The starting design is an antibody Fv modelled against an acyl carrier protein from Streptomyces ipomoeae.

Target: MDRIPEHLVALVAGQLGVGPDQFSATTTLQDLGIDSLGLMELVVAAEERFGIVLPEDVLDLAPNATLGEAARLFPVTESDPSSPAARIAPGAEL

Starting design: VH: EVQLVESGGGLVKPGGSLKLSCAASGFTGRVLLSSWVRQTPEKRLEWVATIRYGGSRKYYPDSVKGRFTISRDNAKNSLYLQMSSLRSEDTAMYYCARIAYDSSSGRIVIYWGQGTSVTVSS VL: EIVLTQSPALMAASPGEKVTITCSVSLSNSISRLFWYQQKSETSPKPWIYGTSDLASGVPVRFSGSGSGTSYSLTISSMEAEDAATYYCQQGSIITSTFGGGTKLEIK

The two are predicted to dock like this:
């Protein structure tokens, strides 16, 4: 099972006030109660907390989208084997 | 202070065209979405168009799809609505709305303009 | 298609009265948050309540919102003259959305 990026885990855990053990890559946005306003909050929080600029496609995620699917929109980190290194230079650290 | 000012409304005959503009200033954070919402003479609020800030996607209800086009010019902080094949039921006050992060409050805020009036009548 | 039905369409209240305005949603969306707007004559609608119960900045604490599923309400615990306005509910995403027909609230 693919892991959820650490920044996405932190954003979701912070927004919901829950521990990261309460969700997984198969958890849906609907399961978490994340609506379009919640997605906008994630976009802003990603930029404010981690310097990550999420693509606008985040705002189109459907309620049945999983966190694993949402993770595909996050820039890869140094430890992600599929990452292009150039995408993680600004704000790669947590 | 964020300000949104619509313009370009007026009286037009059925089948005619108008282009509405919305000039914006004062944003302190990221603008996420921009929209046009209209209010009919019966005071119903109806969404008519949305565009992402980067312009990648545009959204319309069936009632205006194919007749209205939303666009933006981010360098001028401007939003536009090109309306064509206008019908009497398009008569309304047209508002622009912007959803943006407000750095002073730390919240996402919905900003509305004052409106511009469109009347479609023979 | 989702339809939002507000009731009553028109009401009046004396200063100090409790006011309740309702918004019924024809289908429960997978994400059930509702938004409320206040509109006074000759002005644009103002965001009033976000996400069913979160008051917008500057909204007096006498206002509250509640509800879930297909039934939502806006409540004023004690009516004041400045609360006379039309209130609209809005379902779902600000990107693509449906508004209720409005409730006009007058002061007696």

Numbering is sequential along each chain; binder residues are marked VH or VL, and the rest are the target's. Every structure and outcome here is computed, not measured in an assay.

The Fv covers a hydrophobic helical face edged with acids. VH L32, L33, I99, Y101 and I108 share L37, M40 and V44. VH R30 pairs with E47, while CDR-H2 engages E56, D57 and D60. VL R33 forms a salt bridge with D35.

## Design 1: VH G55R/Y101E, VL S93N

VH G55 grazes E56, VH Y101 rests on V44, and VL S93 brushes S36. Predicted affinity is far lower, and the variant has no reliable pose. A glutamate may be unwelcome beside nonpolar V44 on an acidic target, but the mutations cannot be separated.

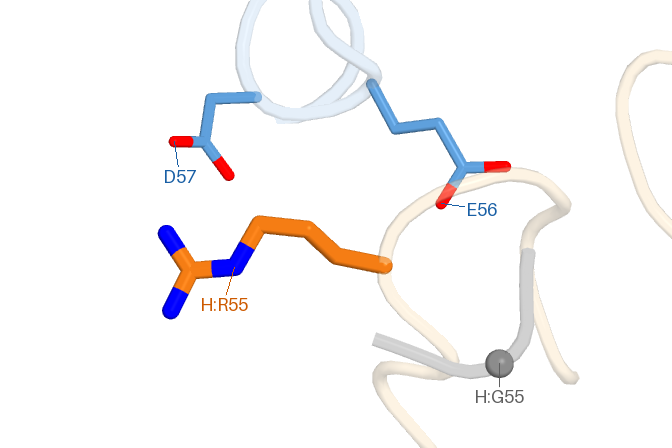
VH G55R near E56 and D57, with the variant laid onto the earlier pose (old side chain gray, new orange, target blue). Only one of the repeated predictions is pictured each time, with dashes for its possible hydrogen bonds; the text goes by what most predictions agree on, which may be fewer bonds.

## Design 2: VL I31M

VL I31, in CDR-L1, only skims D35. The methionine is a predicted gain and becomes the running best. The pose shifts: VL M31 lies against D35, L39 and P63, and its backbone hydrogen-bonds to S36, while VH I108 leaves V44 and VL F35 leaves L37. The benefit may come from reseating the loop as much as from the flexible side chain.

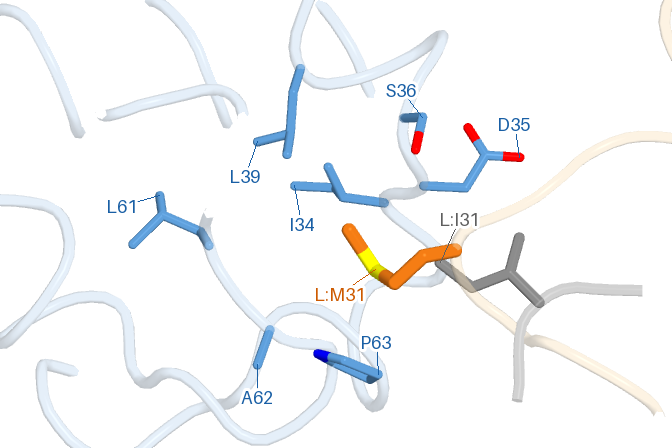
VL I31M near D35, S36, L39 and P63, with the old binder laid onto the new pose.

## Design 3: VH Y53K/Y101M/I108L

VH Y53 contacts V43, E56 and L59 and hydrogen-bonds to the backbone of L54 and P55. VH Y101 meets V44, and VH I108 spans L37, M40 and E41. This design is expected to be a much weaker binder, and no dependable pose emerges. Losing two aromatic rings while reshaping a central contact plausibly removes too much support.

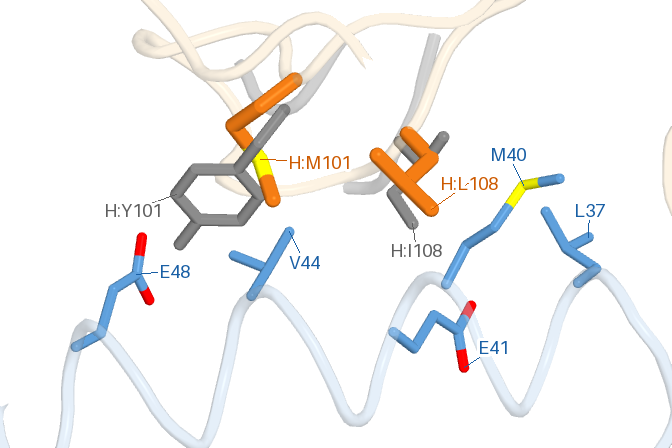
VH I108L and Y101M beside L37, M40, E41, V44 and E48.

## Design 4: VL R33S

VL R33 lies against D35 and makes a salt bridge with it. Serine is predicted to be advantageous and is carried forward. It hydrogen-bonds to D35, S36 and the backbone of L37. VH I108 regains V44 and VH Y101 reaches E48, though VL I94 loses M40. A short hydroxyl probably fits the start of this helix better than a long, charged side chain.

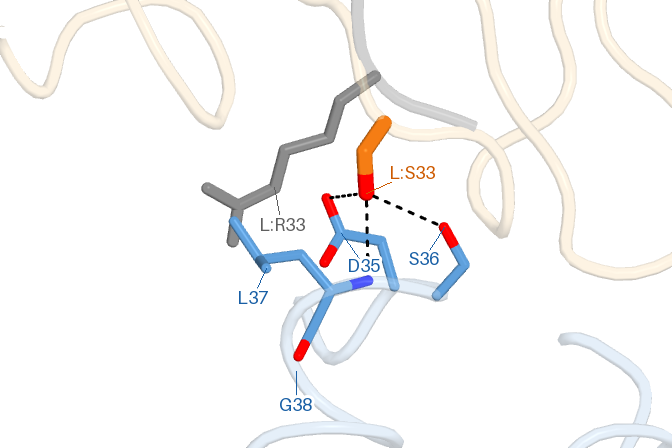
VL R33S beside D35, S36, L37 and G38.

## Design 5: VH L32E/L33Y/I99Y

All three old residues touch M40, and VH L32 also covers V43 and V44. The result is a large predicted loss. Both tyrosines still meet M40, but VH E32 hardly reaches it, and VH Y53 loses its bonds to L54 and P55. A carboxylate on this greasy patch is a likely cost, though crowding by the rings could contribute.

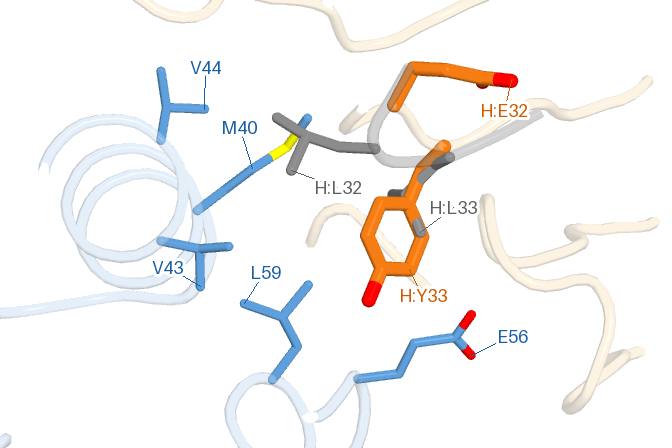
VH L32E and L33Y near M40, V43, V44 and L59.

## Design 6: VH R30K, VL N29I/S30I

VH R30 pairs with E47, VL N29 grazes P63, and VL S30 touches Q30. Predicted affinity is about the same, so the running best stays. VH K30 keeps the salt bridge and adds V43, VL I30 adds P63, and VL I29 finds no lasting partner. Lost CDR-H3 contacts with V44 and E48 may offset the additions.

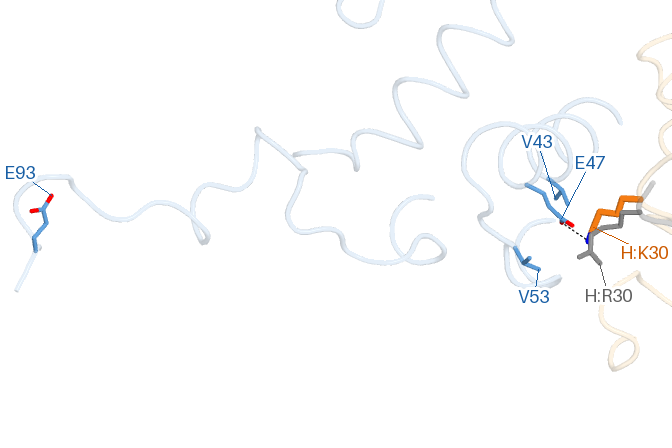
VH R30K near V43, E47 and V53.

## Design 7: VH G29R, VL G51Q/G92S

VH G29 has no stable contact, VL G51 brushes L37, and the backbone of VL G92 hydrogen-bonds to S36. Together the mutations are predicted to be severely damaging. VL Q51 bonds to D35 and meets L37, but neither VH R29 nor VL S92 engages the target, and VH Y53 loses V43, P55 and L59. Replacing glycines may disturb the loops, with no single culprit identifiable.

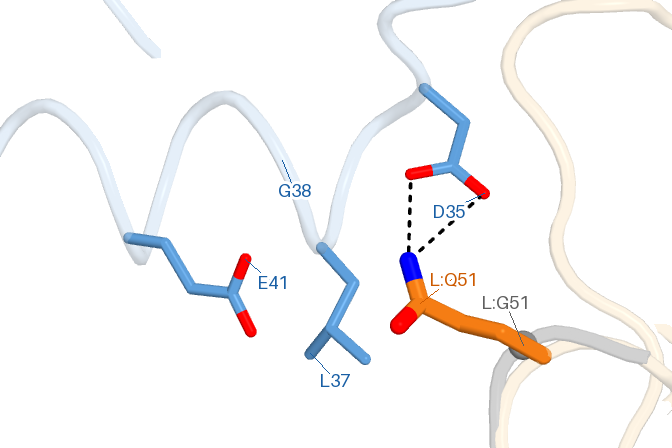
VL G51Q beside D35, L37, G38 and E41.

## Design 8: VH L32F, VL G92F/I94L

VH L32 covers M40, V43 and V44. In CDR-L3, VL G92 bonds to S36, and VL I94 touches S36 and L59. This design is expected to be a stronger binder and becomes the running best with all three mutations. VH F32 extends to L59, while VL F92 and L94 both contact S36 and M40. The backbone bond to S36 now comes from VL L94. Fuller burial of M40 and L59 is a plausible reason, with the credit belonging to the set.

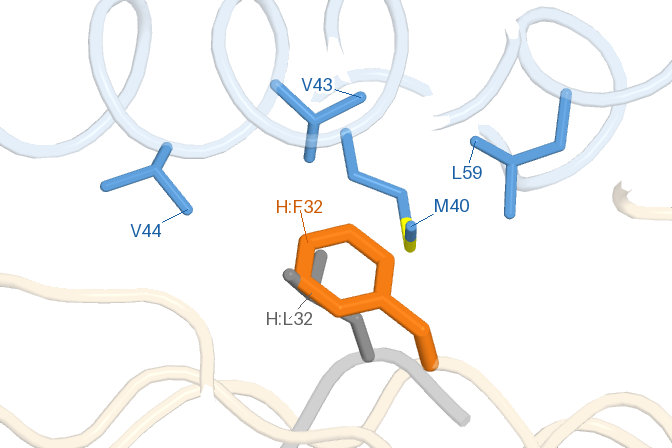
VH L32F against M40, V43, V44 and L59.

## Design 9: VL M31I

VL M31 contacts D35, L39 and P63, with its backbone bonded to S36. Restoring isoleucine is predicted to be tolerated, and the running best keeps methionine. VL I31 loses D35 and L39 but retains P63 and the S36 bonds. In this background the loop apparently sits well without methionine, suggesting that backbone placement matters more.

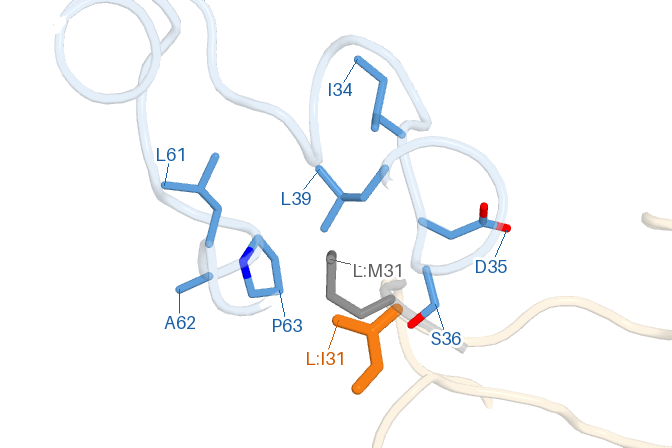
VL M31I near D35, S36, L39 and P63.

## Design 10: VH I99L

VH I99, in CDR-H3, rests against M40. Predicted affinity is lower with leucine, although it touches the same residue. VH R30 loses V43 and L54, and VH G54 loses E56, but those losses also occur harmlessly in design 9. The contacts do not explain the result; isoleucine's branching may simply fit better.

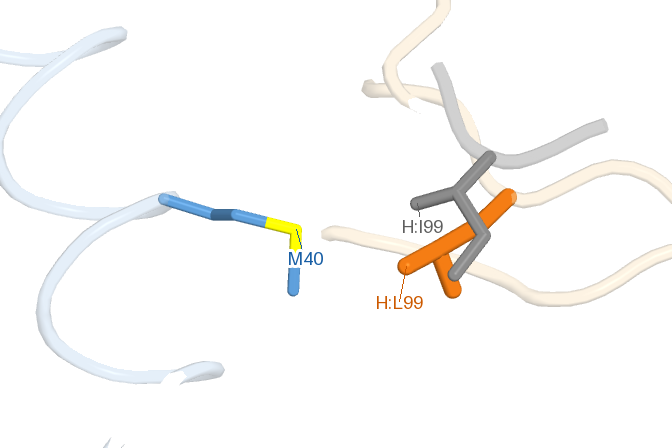
VH I99L beside M40.

## Design 11: VH F32L, VL S32A/L94I

VH F32 spans M40, V43, V44 and L59. VL S32 skims D35, and VL L94 meets S36, M40 and L59. The combination is a predicted loss. VH L32 gives up V44 and L59, VL I94 gives up M40, and VL A32 remains marginal. Thinner hydrophobic cover is the likely cause, and keeping VL F92 does not make up for it.

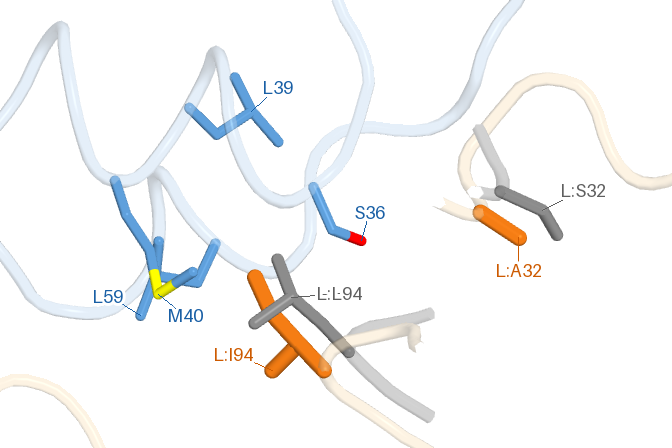
VL L94I and S32A, shown with S36, L39, M40 and L59.

## Design 12: VL L94A

VL L94 contacts S36, M40 and L59 and bonds to S36 through its backbone. Alanine leaves predicted affinity essentially unchanged and is not adopted. It keeps that bond and the L59 contact, while VH Y59 and Y101 gain hydrogen bonds to D60 and E48. Bulk here seems dispensable, which points tentatively to VH F32L as the cost in design 11.

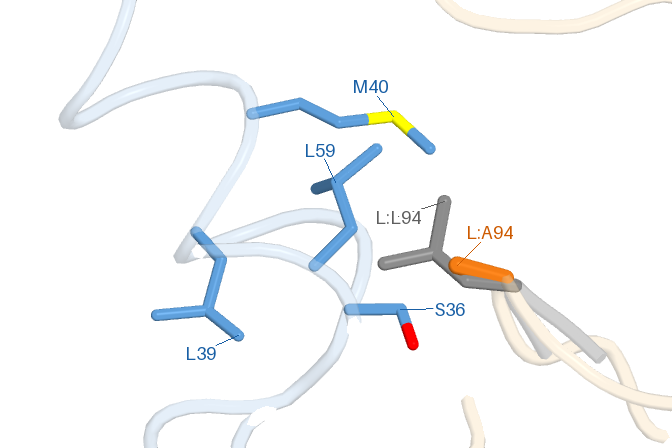
VL L94A near S36, L39, M40 and L59.

## Design 13: VL S93D

VL S93 makes only glancing contact with S36. Aspartate brings neither a predicted gain nor a loss, and the running best stands. It is just as peripheral, which probably explains why an acid is accepted. VL L94 loses its bond to S36 and VL F92 loses M40, while VL S33 gains a bond to the S36 backbone.

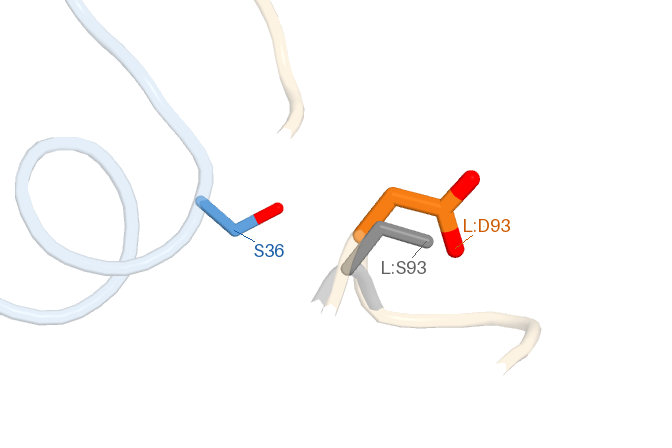
VL S93D beside S36.

## Design 14: VH G54Y

The backbone of VH G54, in CDR-H2, hydrogen-bonds to E56. The tyrosine variant is expected to bind about as well and is not kept. The new residue only grazes E56, and VH S56 also loses its bond there. VH R30 and R52 form salt bridges with E56 instead, which may compensate.

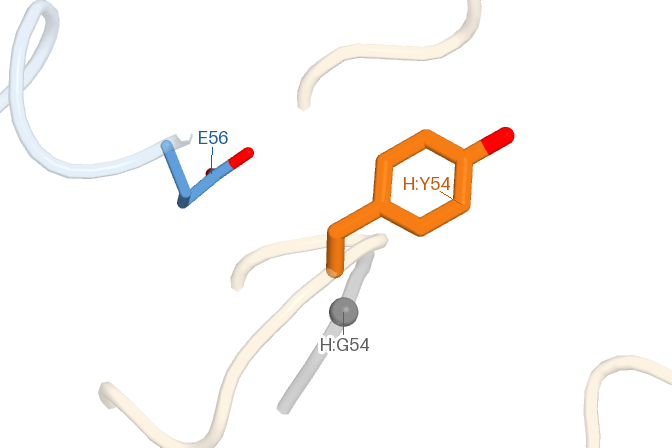
VH G54Y beside E56.

## Design 15: VL S32H

VL S32 lies at the fringe of D35. Histidine is predicted to be neutral, leaving the running best in place. It scarcely reaches D35 either, so this position probably contributes little.

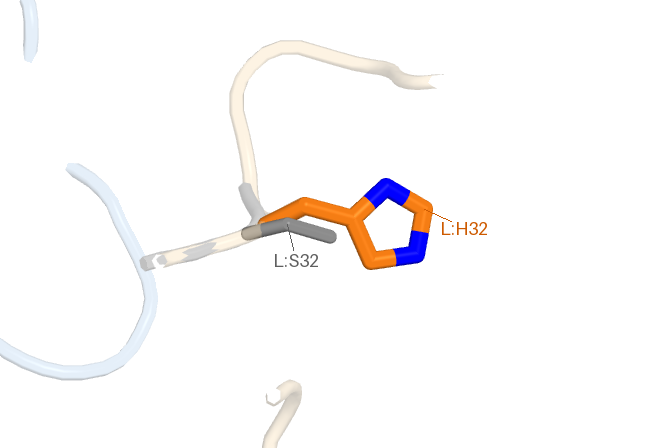
VL S32H, with no target residue close enough to draw.

## What the target favors

The best overall is design 8, carrying VH L32F and VL I31M/R33S/G92F/I94L. Its modelled interface is confident, and its predicted affinity is far above that of the start.

Final design: VH: EVQLVESGGGLVKPGGSLKLSCAASGFTGRVFLSSWVRQTPEKRLEWVATIRYGGSRKYYPDSVKGRFTISRDNAKNSLYLQMSSLRSEDTAMYYCARIAYDSSSGRIVIYWGQGTSVTVSS VL: EIVLTQSPALMAASPGEKVTITCSVSLSNSMSSLFWYQQKSETSPKPWIYGTSDLASGVPVRFSGSGSGTSYSLTISSMEAEDAATYYCQQFSLITSTFGGGTKLEIK

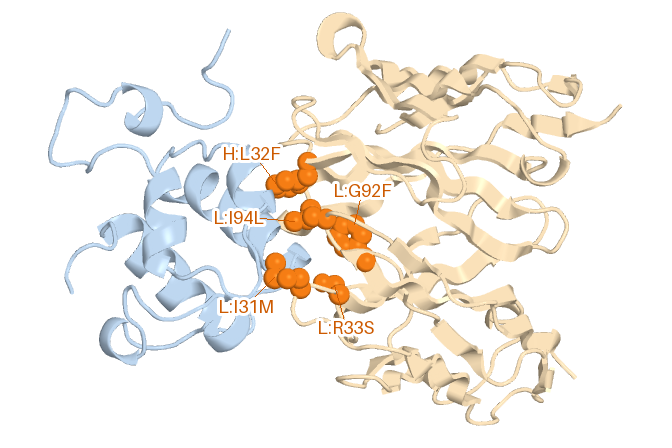
The final complex, with the target pale blue, the binder pale orange and the mutated side chains as orange spheres.

The predictions favor hydrophobic cover over L37, M40, V43, V44 and L59. It comes from VH F32, I99, Y101 and I108, joined by VL F92. Isoleucine is preferred to leucine at VH 99; the evidence for the others comes only from combined mutations.

Around D35 and S36, they favor a small hydroxyl at VL 33 over arginine, and a CDR-L1 backbone placed to bond with S36. Methionine or isoleucine at VL 31 serves in the final background. The acidic rim is met by arginine or lysine at VH 30 for E47, VH R52 and R57 for D60, and CDR-H2 hydrogen bonds for E56.

VL 32, 93 and 94 and VH 54 each accept a substitution with little predicted effect. The models argue against combinations that put acids on the hydrophobic face, remove both VH Y53 and Y101, or replace several loop glycines with polar residues.